Interviewer: What is the target?

Designer: A bacterial protein containing a cro/C1-type helix-turn-helix domain. Our sequence may cover just one domain of it.

Interviewer: And the site?

Designer: A mostly helical surface where lysines and arginines lie beside a small hydrophobic patch. All the structures and binding effects here come from a prediction model, not from laboratory measurement.

Interviewer: The target sequence is: MAYTLNMTPTALKTWRKRNSYSQGRLAKILGVIPLTVSRWERGVRVIPSFLHLALRCLELEGGELKARVRKRKRR

The starting binder, a nanobody, is: QVQLQESGGGLVQAGGSLRLSCAASGNISSDDEMGWYRQAPGKEREFVAGIQDGYTDYADSVKGRFTISRDNAKNTVYLQMNSLKPEDTAVYYCAAYDDDTDAEYWGQGTQVTVSS

Predicted structure:
């Protein structure tokens, strides 16, 4: 059984602010312009059904990056 | 509190040009999106053009004909509309979105009528 997750405008905005991204910074990472993120969050542009996967990837990379920094400091 | 006031609408012949202005009162950051929407009789309001942090985007129907710009010193956004067509006839609304407060602001609208 597989489900397609549909991220809502509110969920995207909440996630972005919780993770301390500006619309511009998140847009740069995702390869879009800030207006795209703003329009997704305002419900003016349809959010791609796969966006939640990209955001989850960012969460995992953030945790991975922090772990790598800690390992270097032990040395 | 932000208030938006549009100006520059009117009647113009097809192929002509108009320049809309939207003056914002209050504190709107250049990082916040401002844009133009339009609503023709019997239709839903649709996106026309937006500007945020120096980036611009346009609806497909107006690309190459309309140009949005912002003068941060005057806190004003412009919409230069060239090569106007009868289907561009609508009430044009200016909008601004304050990300920090999640507030949306809308102007009263200005009528643009393009005659054949």

How do they meet?

Designer: Numbering runs sequentially along each chain, without an antibody scheme. The binder's CDR2 covers the target's hydrophobic Ile33, Pro34 and Leu35, using Gln52, Tyr55 and Asp57. Its CDR1 residue Glu33 reaches target Leu35, Ser38 and Arg42. From CDR3, Tyr97, Asp99 and Asp102 meet the target's Lys13, Arg16, Lys17 and Arg42. In the framework, Tyr37 hydrogen-bonds to target Arg42 and Phe47 rests against Arg39.

Interviewer: Call the best design so far the incumbent. If it acquires Y55H, which way does predicted binding move?

Designer: Downward, most likely. Binder Tyr55 lies against target Ile33 and Pro34, whereas the histidine variant has no reliable docked position. A smaller, more polar ring probably covers those nonpolar side chains less well.

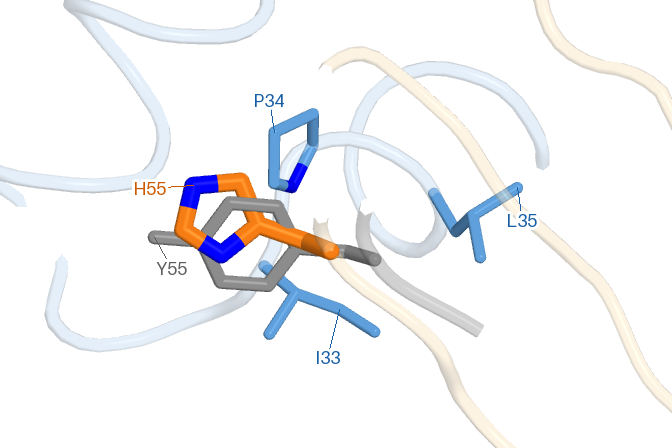
Y55H near target Ile33, Pro34 and Leu35, with the old side chain gray, the new one orange and target residues blue. The close-ups each come from a single predicted structure, whose polar contacts are dashed; some don't hold up in repeat predictions, and the text doesn't count them.

Interviewer: Can the swap Q52M be regarded as beneficial?

Designer: No, it is predicted to make little difference. Binder Gln52 hydrogen-bonds to target Gln23 and the Leu35 backbone while touching Pro34 and Leu35. Methionine gives up those bonds but packs against all these residues and Ser38. Binder Tyr37 also loses its bond to Arg42. The added packing may offset the losses.

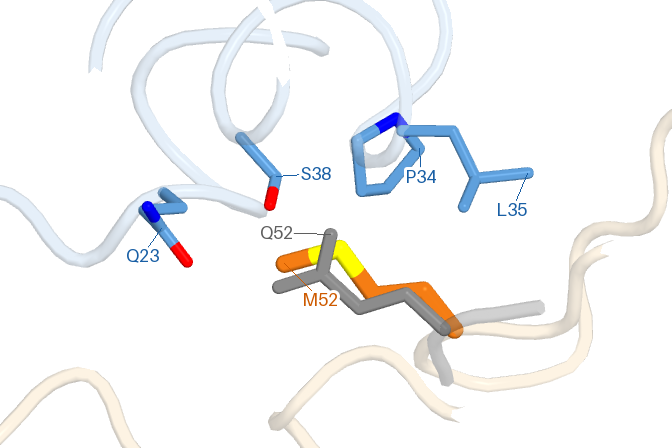
Q52M beside target Gln23, Pro34, Leu35 and Ser38.

Interviewer: Does the Y55R variant gain or lose affinity?

Designer: It is predicted to lose affinity. The tyrosine's packing on target Ile33 and Pro34 gives way to an uncertain placement. A flexible, positive side chain seems a poor match for a hydrophobic patch on an already basic surface.

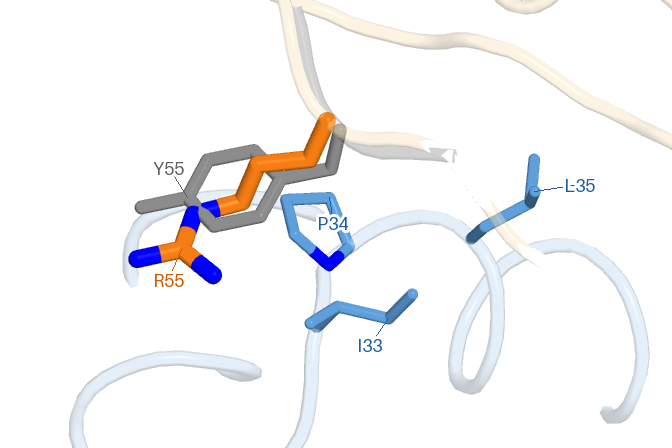
Y55R with target Ile33, Pro34 and Leu35.

Interviewer: Can E104D out-bind the incumbent?

Designer: No, it falls short in the prediction. Binder Glu104, in CDR3, has no consistent target contact, yet shortening it leaves the docking uncertain. The contacts don't explain this.

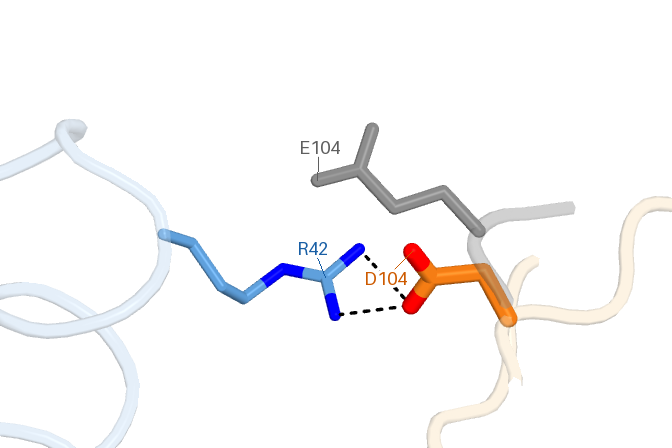
E104D shown with target Arg42.

Interviewer: Are G50N and Y55L together tolerated without loss of affinity?

Designer: No, the predicted loss is large. Binder Gly50 only grazes target Leu35, and Tyr55 covers Ile33 and Pro34; the variant has no dependable pose. Asparagine might crowd the space glycine leaves, and leucine removes a ring, but this variant can't separate those effects.

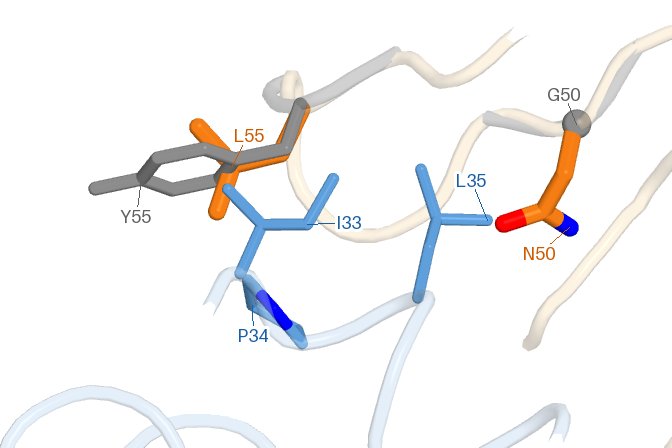
G50N and Y55L laid onto the earlier design's pose, near target Ile33, Pro34 and Leu35.

Interviewer: Suppose the incumbent takes D57N and D100R. Where does binding go?

Designer: Sharply downward, by the prediction. Binder Asp57 forms a salt bridge with target Arg39 and touches Ile33 and Leu35, while Asp100 just brushes Lys17. No convincing complex emerges after the swaps. Both make the binder less negative against a positive site, a plausible cause, though neither can be blamed individually.

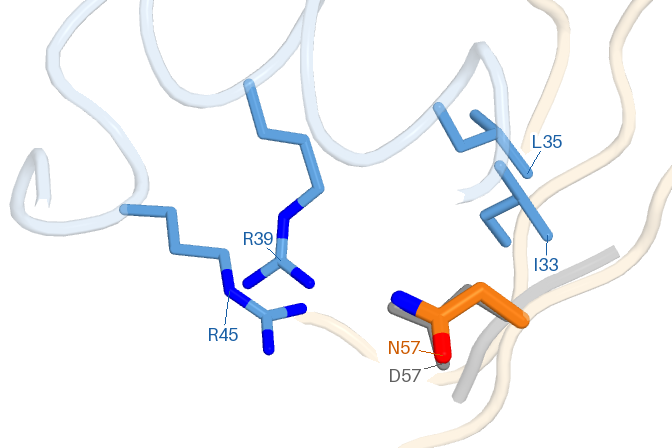
D57N among target Ile33, Leu35, Arg39 and Arg45.

Interviewer: Is Y97E beneficial?

Designer: No, it is predicted to be detrimental. Binder Tyr97 hydrogen-bonds to target Lys13 and leans on Arg42. Glutamate might seem suited to those positive neighbours, but the variant isn't placed with confidence. Charge apparently can't replace the ring.

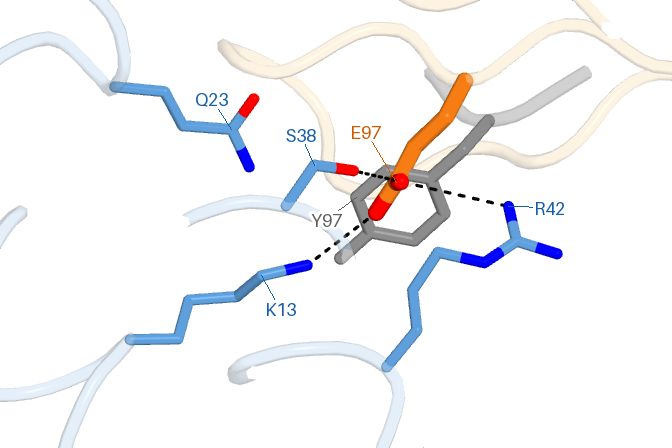
Y97E with target Lys13, Gln23, Ser38 and Arg42.

Interviewer: Does Q52D gain or lose affinity?

Designer: It loses heavily in the model. Glutamine's bonds to target Gln23 and the Leu35 backbone give way to an unresolved pose. Methionine manages without those bonds, so the likelier trouble is a short, charged side chain beside hydrophobic Pro34 and Leu35.

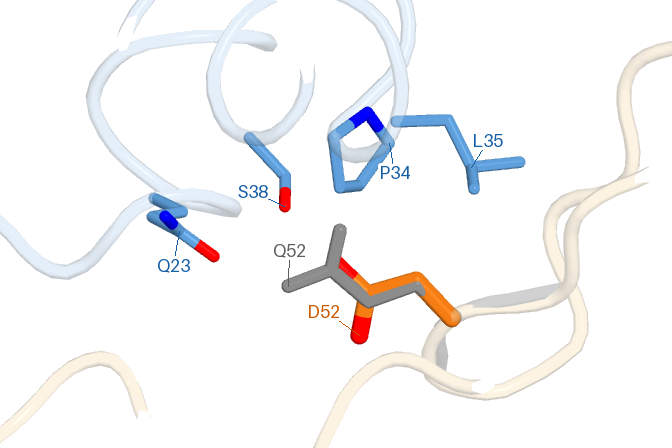
Q52D laid onto the earlier design's pose, beside target Gln23, Pro34, Leu35 and Ser38.

Interviewer: Can Y97V out-bind the incumbent?

Designer: No, it is expected to fall short. Tyrosine reaches target Lys13 and Arg42, while the valine variant has no trustworthy docking. Valine is hydrophobic, but probably too short to offer the arginine a comparable surface.

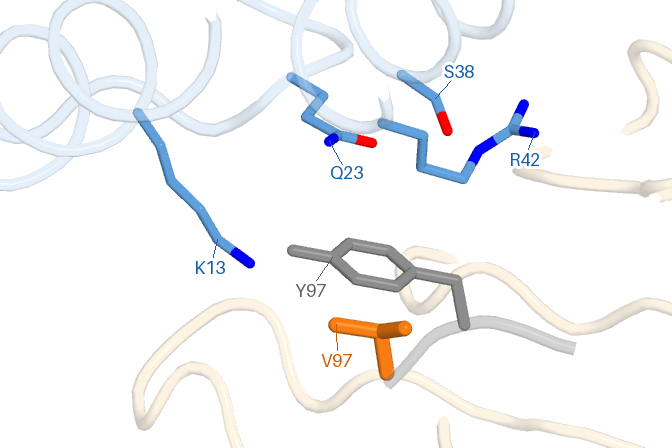
Y97V near target Lys13, Gln23, Ser38 and Arg42.

Interviewer: Is Y97S tolerated?

Designer: No, predicted affinity is lost, and the pose is again uncertain. Serine keeps a hydroxyl, but has neither tyrosine's reach toward target Lys13 nor its flat face against Arg42. The missing ring is common to all three swaps here.

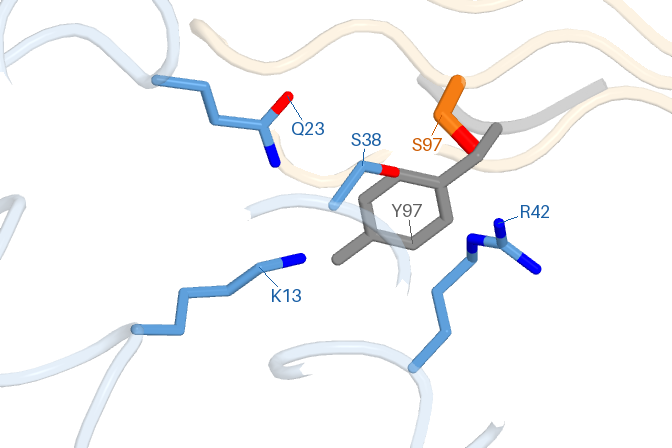
Y97S amid target Lys13, Gln23, Ser38 and Arg42.

Interviewer: If the incumbent acquires D53L, which way does binding move?

Designer: Upward, the prediction says. Binder Asp53 has no steady partner, whereas leucine packs against target Pro34. Binder Asp102 also gains packing against Lys13. Trading an unpaired charge for a nonpolar contact plausibly extends CDR2's cover of the hydrophobic patch. This variant becomes the incumbent.

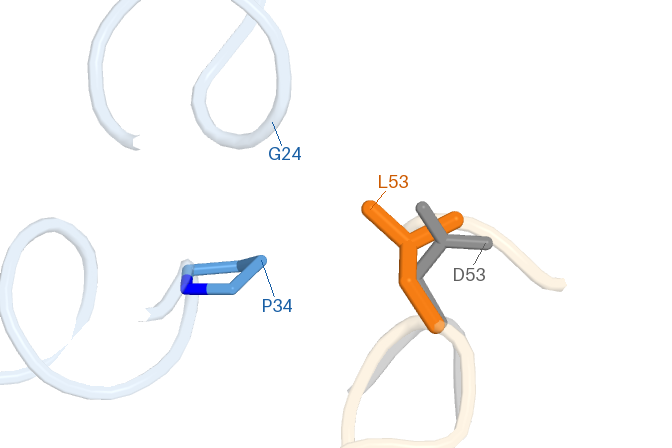
D53L beside target Gly24 and Pro34.

Interviewer: Can E33V be regarded as beneficial?

Designer: No, it is predicted to be severely detrimental. Binder Glu33 packs against target Leu35 and Ser38, hydrogen-bonds to Ser38 and forms a salt bridge with Arg42. Valine can supply neither polar interaction, which probably explains why no reliable pose remains.

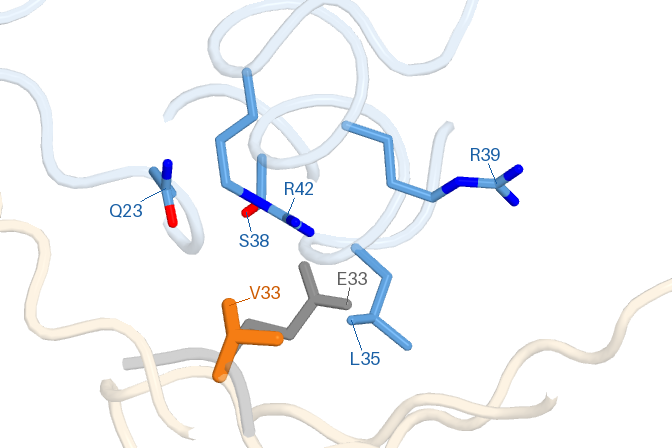
E33V with target Gln23, Leu35, Ser38, Arg39 and Arg42.

Interviewer: Does the variant with E33D and T56I gain or lose?

Designer: It loses predicted affinity. Binder Asp33 keeps the links to target Ser38 and Arg42 but no longer packs on Leu35. Binder position 56 hardly meets Ile33 and Leu35 with either side chain. Elsewhere, binder Tyr37 gains contact with Val44, and Asp57 a salt bridge with Arg45, yet the design still slips. Glutamate's extra length may matter, although T56I could contribute.

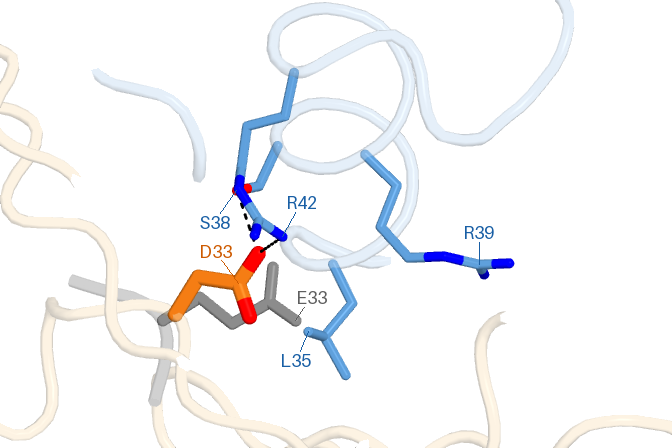
E33D near target Leu35, Ser38, Arg39 and Arg42.

Interviewer: Can Y97F with A103T out-bind the incumbent?

Designer: Yes, it is predicted to. In the incumbent, binder Tyr97 packs on target Arg42 but no longer bonds to Lys13. Phenylalanine keeps that packing, so the hydroxyl looks dispensable. Binder position 103 has no steady target contact before or after. The contacts don't explain the gain, and neither swap can claim it alone. Both are carried forward.

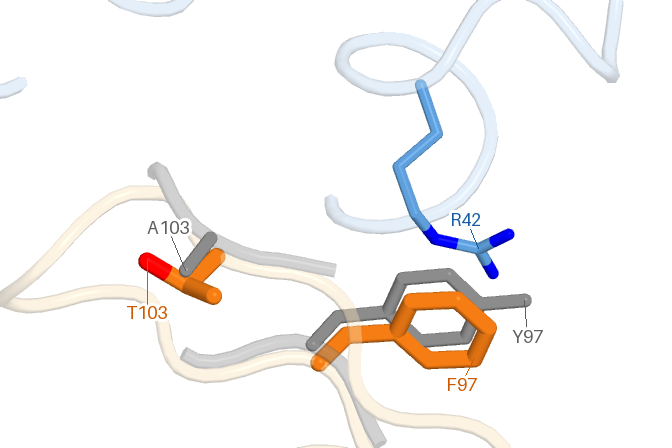
Y97F and A103T shown with target Arg42.

Interviewer: Is Y55L tolerated without G50N?

Designer: No, modelled affinity drops. Leucine still touches target Ile33 and Pro34, as tyrosine does, and binder Asp57 gains contact with Ile33. The partners are retained, but a branched side chain may fit them less closely than a broad ring.

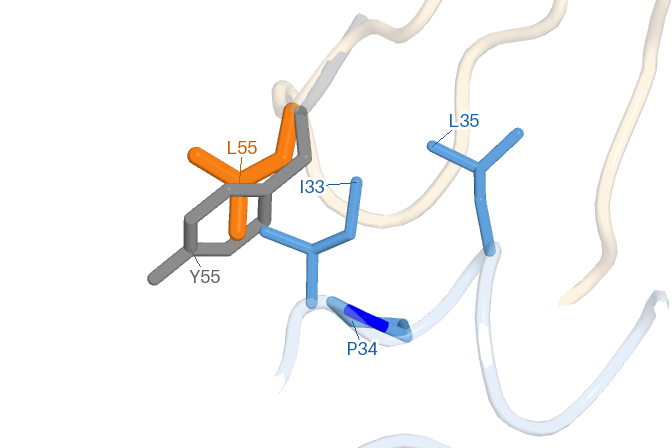
Y55L against target Ile33, Pro34 and Leu35.

Interviewer: If the incumbent takes D99Q, where does binding go?

Designer: Upward, most likely, by the model. Binder Asp99 has salt bridges with target Arg16 and Lys17, a backbone bond to Lys17 and contact with Gln23, but it sits near the like-charged Glu41. Glutamine hydrogen-bonds to Arg16 through both side chain and backbone, and bonds to the Gln23 backbone while still packing on that residue.

Lys17 picks up a backbone hydrogen bond from binder Asp100 and a salt bridge from Asp102, which lets go of its bridge to Lys13. Relief of repulsion and the new bonds probably outweigh the lost bridges. This is the new incumbent.

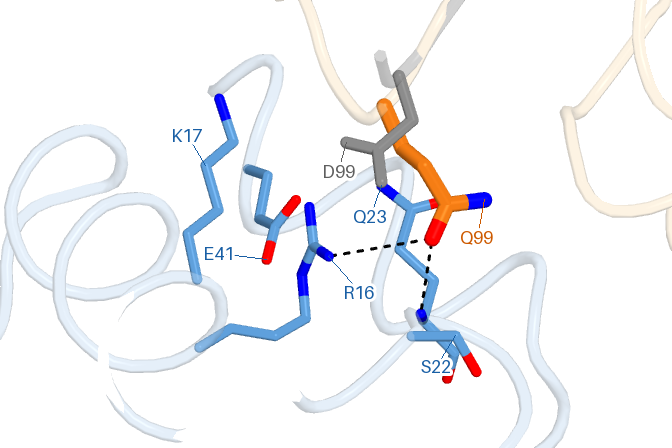
D99Q among target Arg16, Lys17, Ser22, Gln23 and Glu41.

Interviewer: Is Y55F beneficial?

Designer: No, it is inconsequential in the prediction, so the incumbent keeps tyrosine. Phenylalanine lies against target Ile33 and Pro34 just as tyrosine does. With histidine, arginine and leucine all faring worse, the useful feature seems to be a large, hydrophobic aromatic ring.

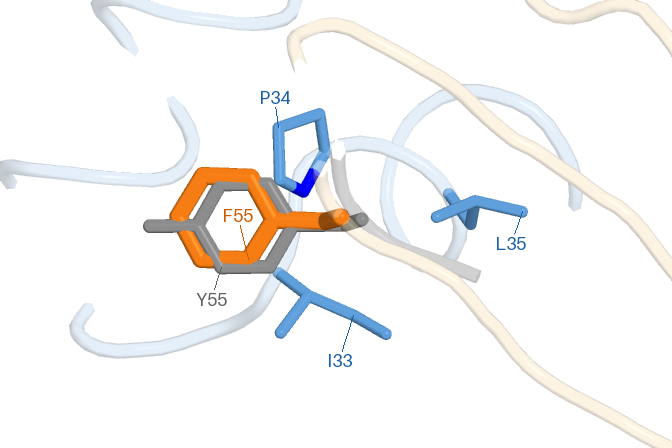
Y55F beside target Ile33, Pro34 and Leu35.

Interviewer: Which design is best overall?

Designer: The one carrying D53L, Y97F, D99Q and A103T. Its predicted binding is far better than the start's, and its interface is modelled with confidence.

Its sequence is: QVQLQESGGGLVQAGGSLRLSCAASGNISSDDEMGWYRQAPGKEREFVAGIQLGYTDYADSVKGRFTISRDNAKNTVYLQMNSLKPEDTAVYYCAAFDQDTDTEYWGQGTQVTVSS

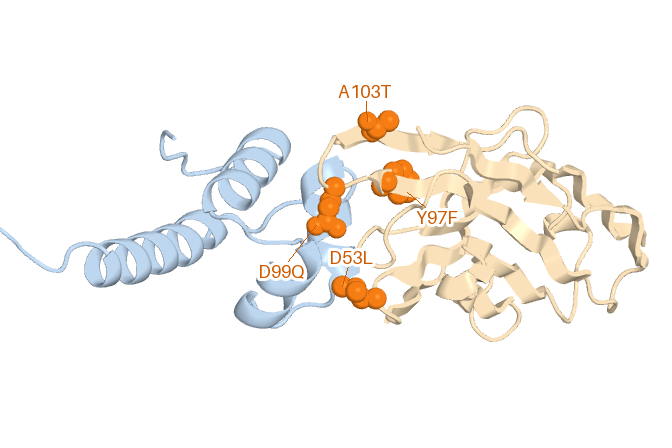
The whole final complex, with the target pale blue, the binder pale orange and side chains that differ from the start as orange spheres.

Interviewer: So what does this target want from a binder?

Designer: The predictions favor hydrophobic cover over the target's Ile33, Pro34 and Leu35: tyrosine or phenylalanine at binder position 55, leucine at 53, and a long, uncharged side chain at 52, either glutamine or methionine.

For the target's arginines, they favor an aromatic ring at binder 97 against Arg42, and glutamate at 33, which in the final model bonds to Ser38 and bridges both Arg39 and Arg42. Binder Asp57 and Phe47 also hold Arg39, while Asp100 and Asp102 engage Lys17, though none of these is tested alone. At binder 99, neutral glutamine is preferred to aspartate, probably because target Glu41 lies near that position.

The models argue against smaller or charged replacements for the rings at 55 and 97, aspartate at 52, valine at 33, shortening Glu104, and making 57 and 100 less acidic together. Even on this basic target, negative charge appears useful only in the right places.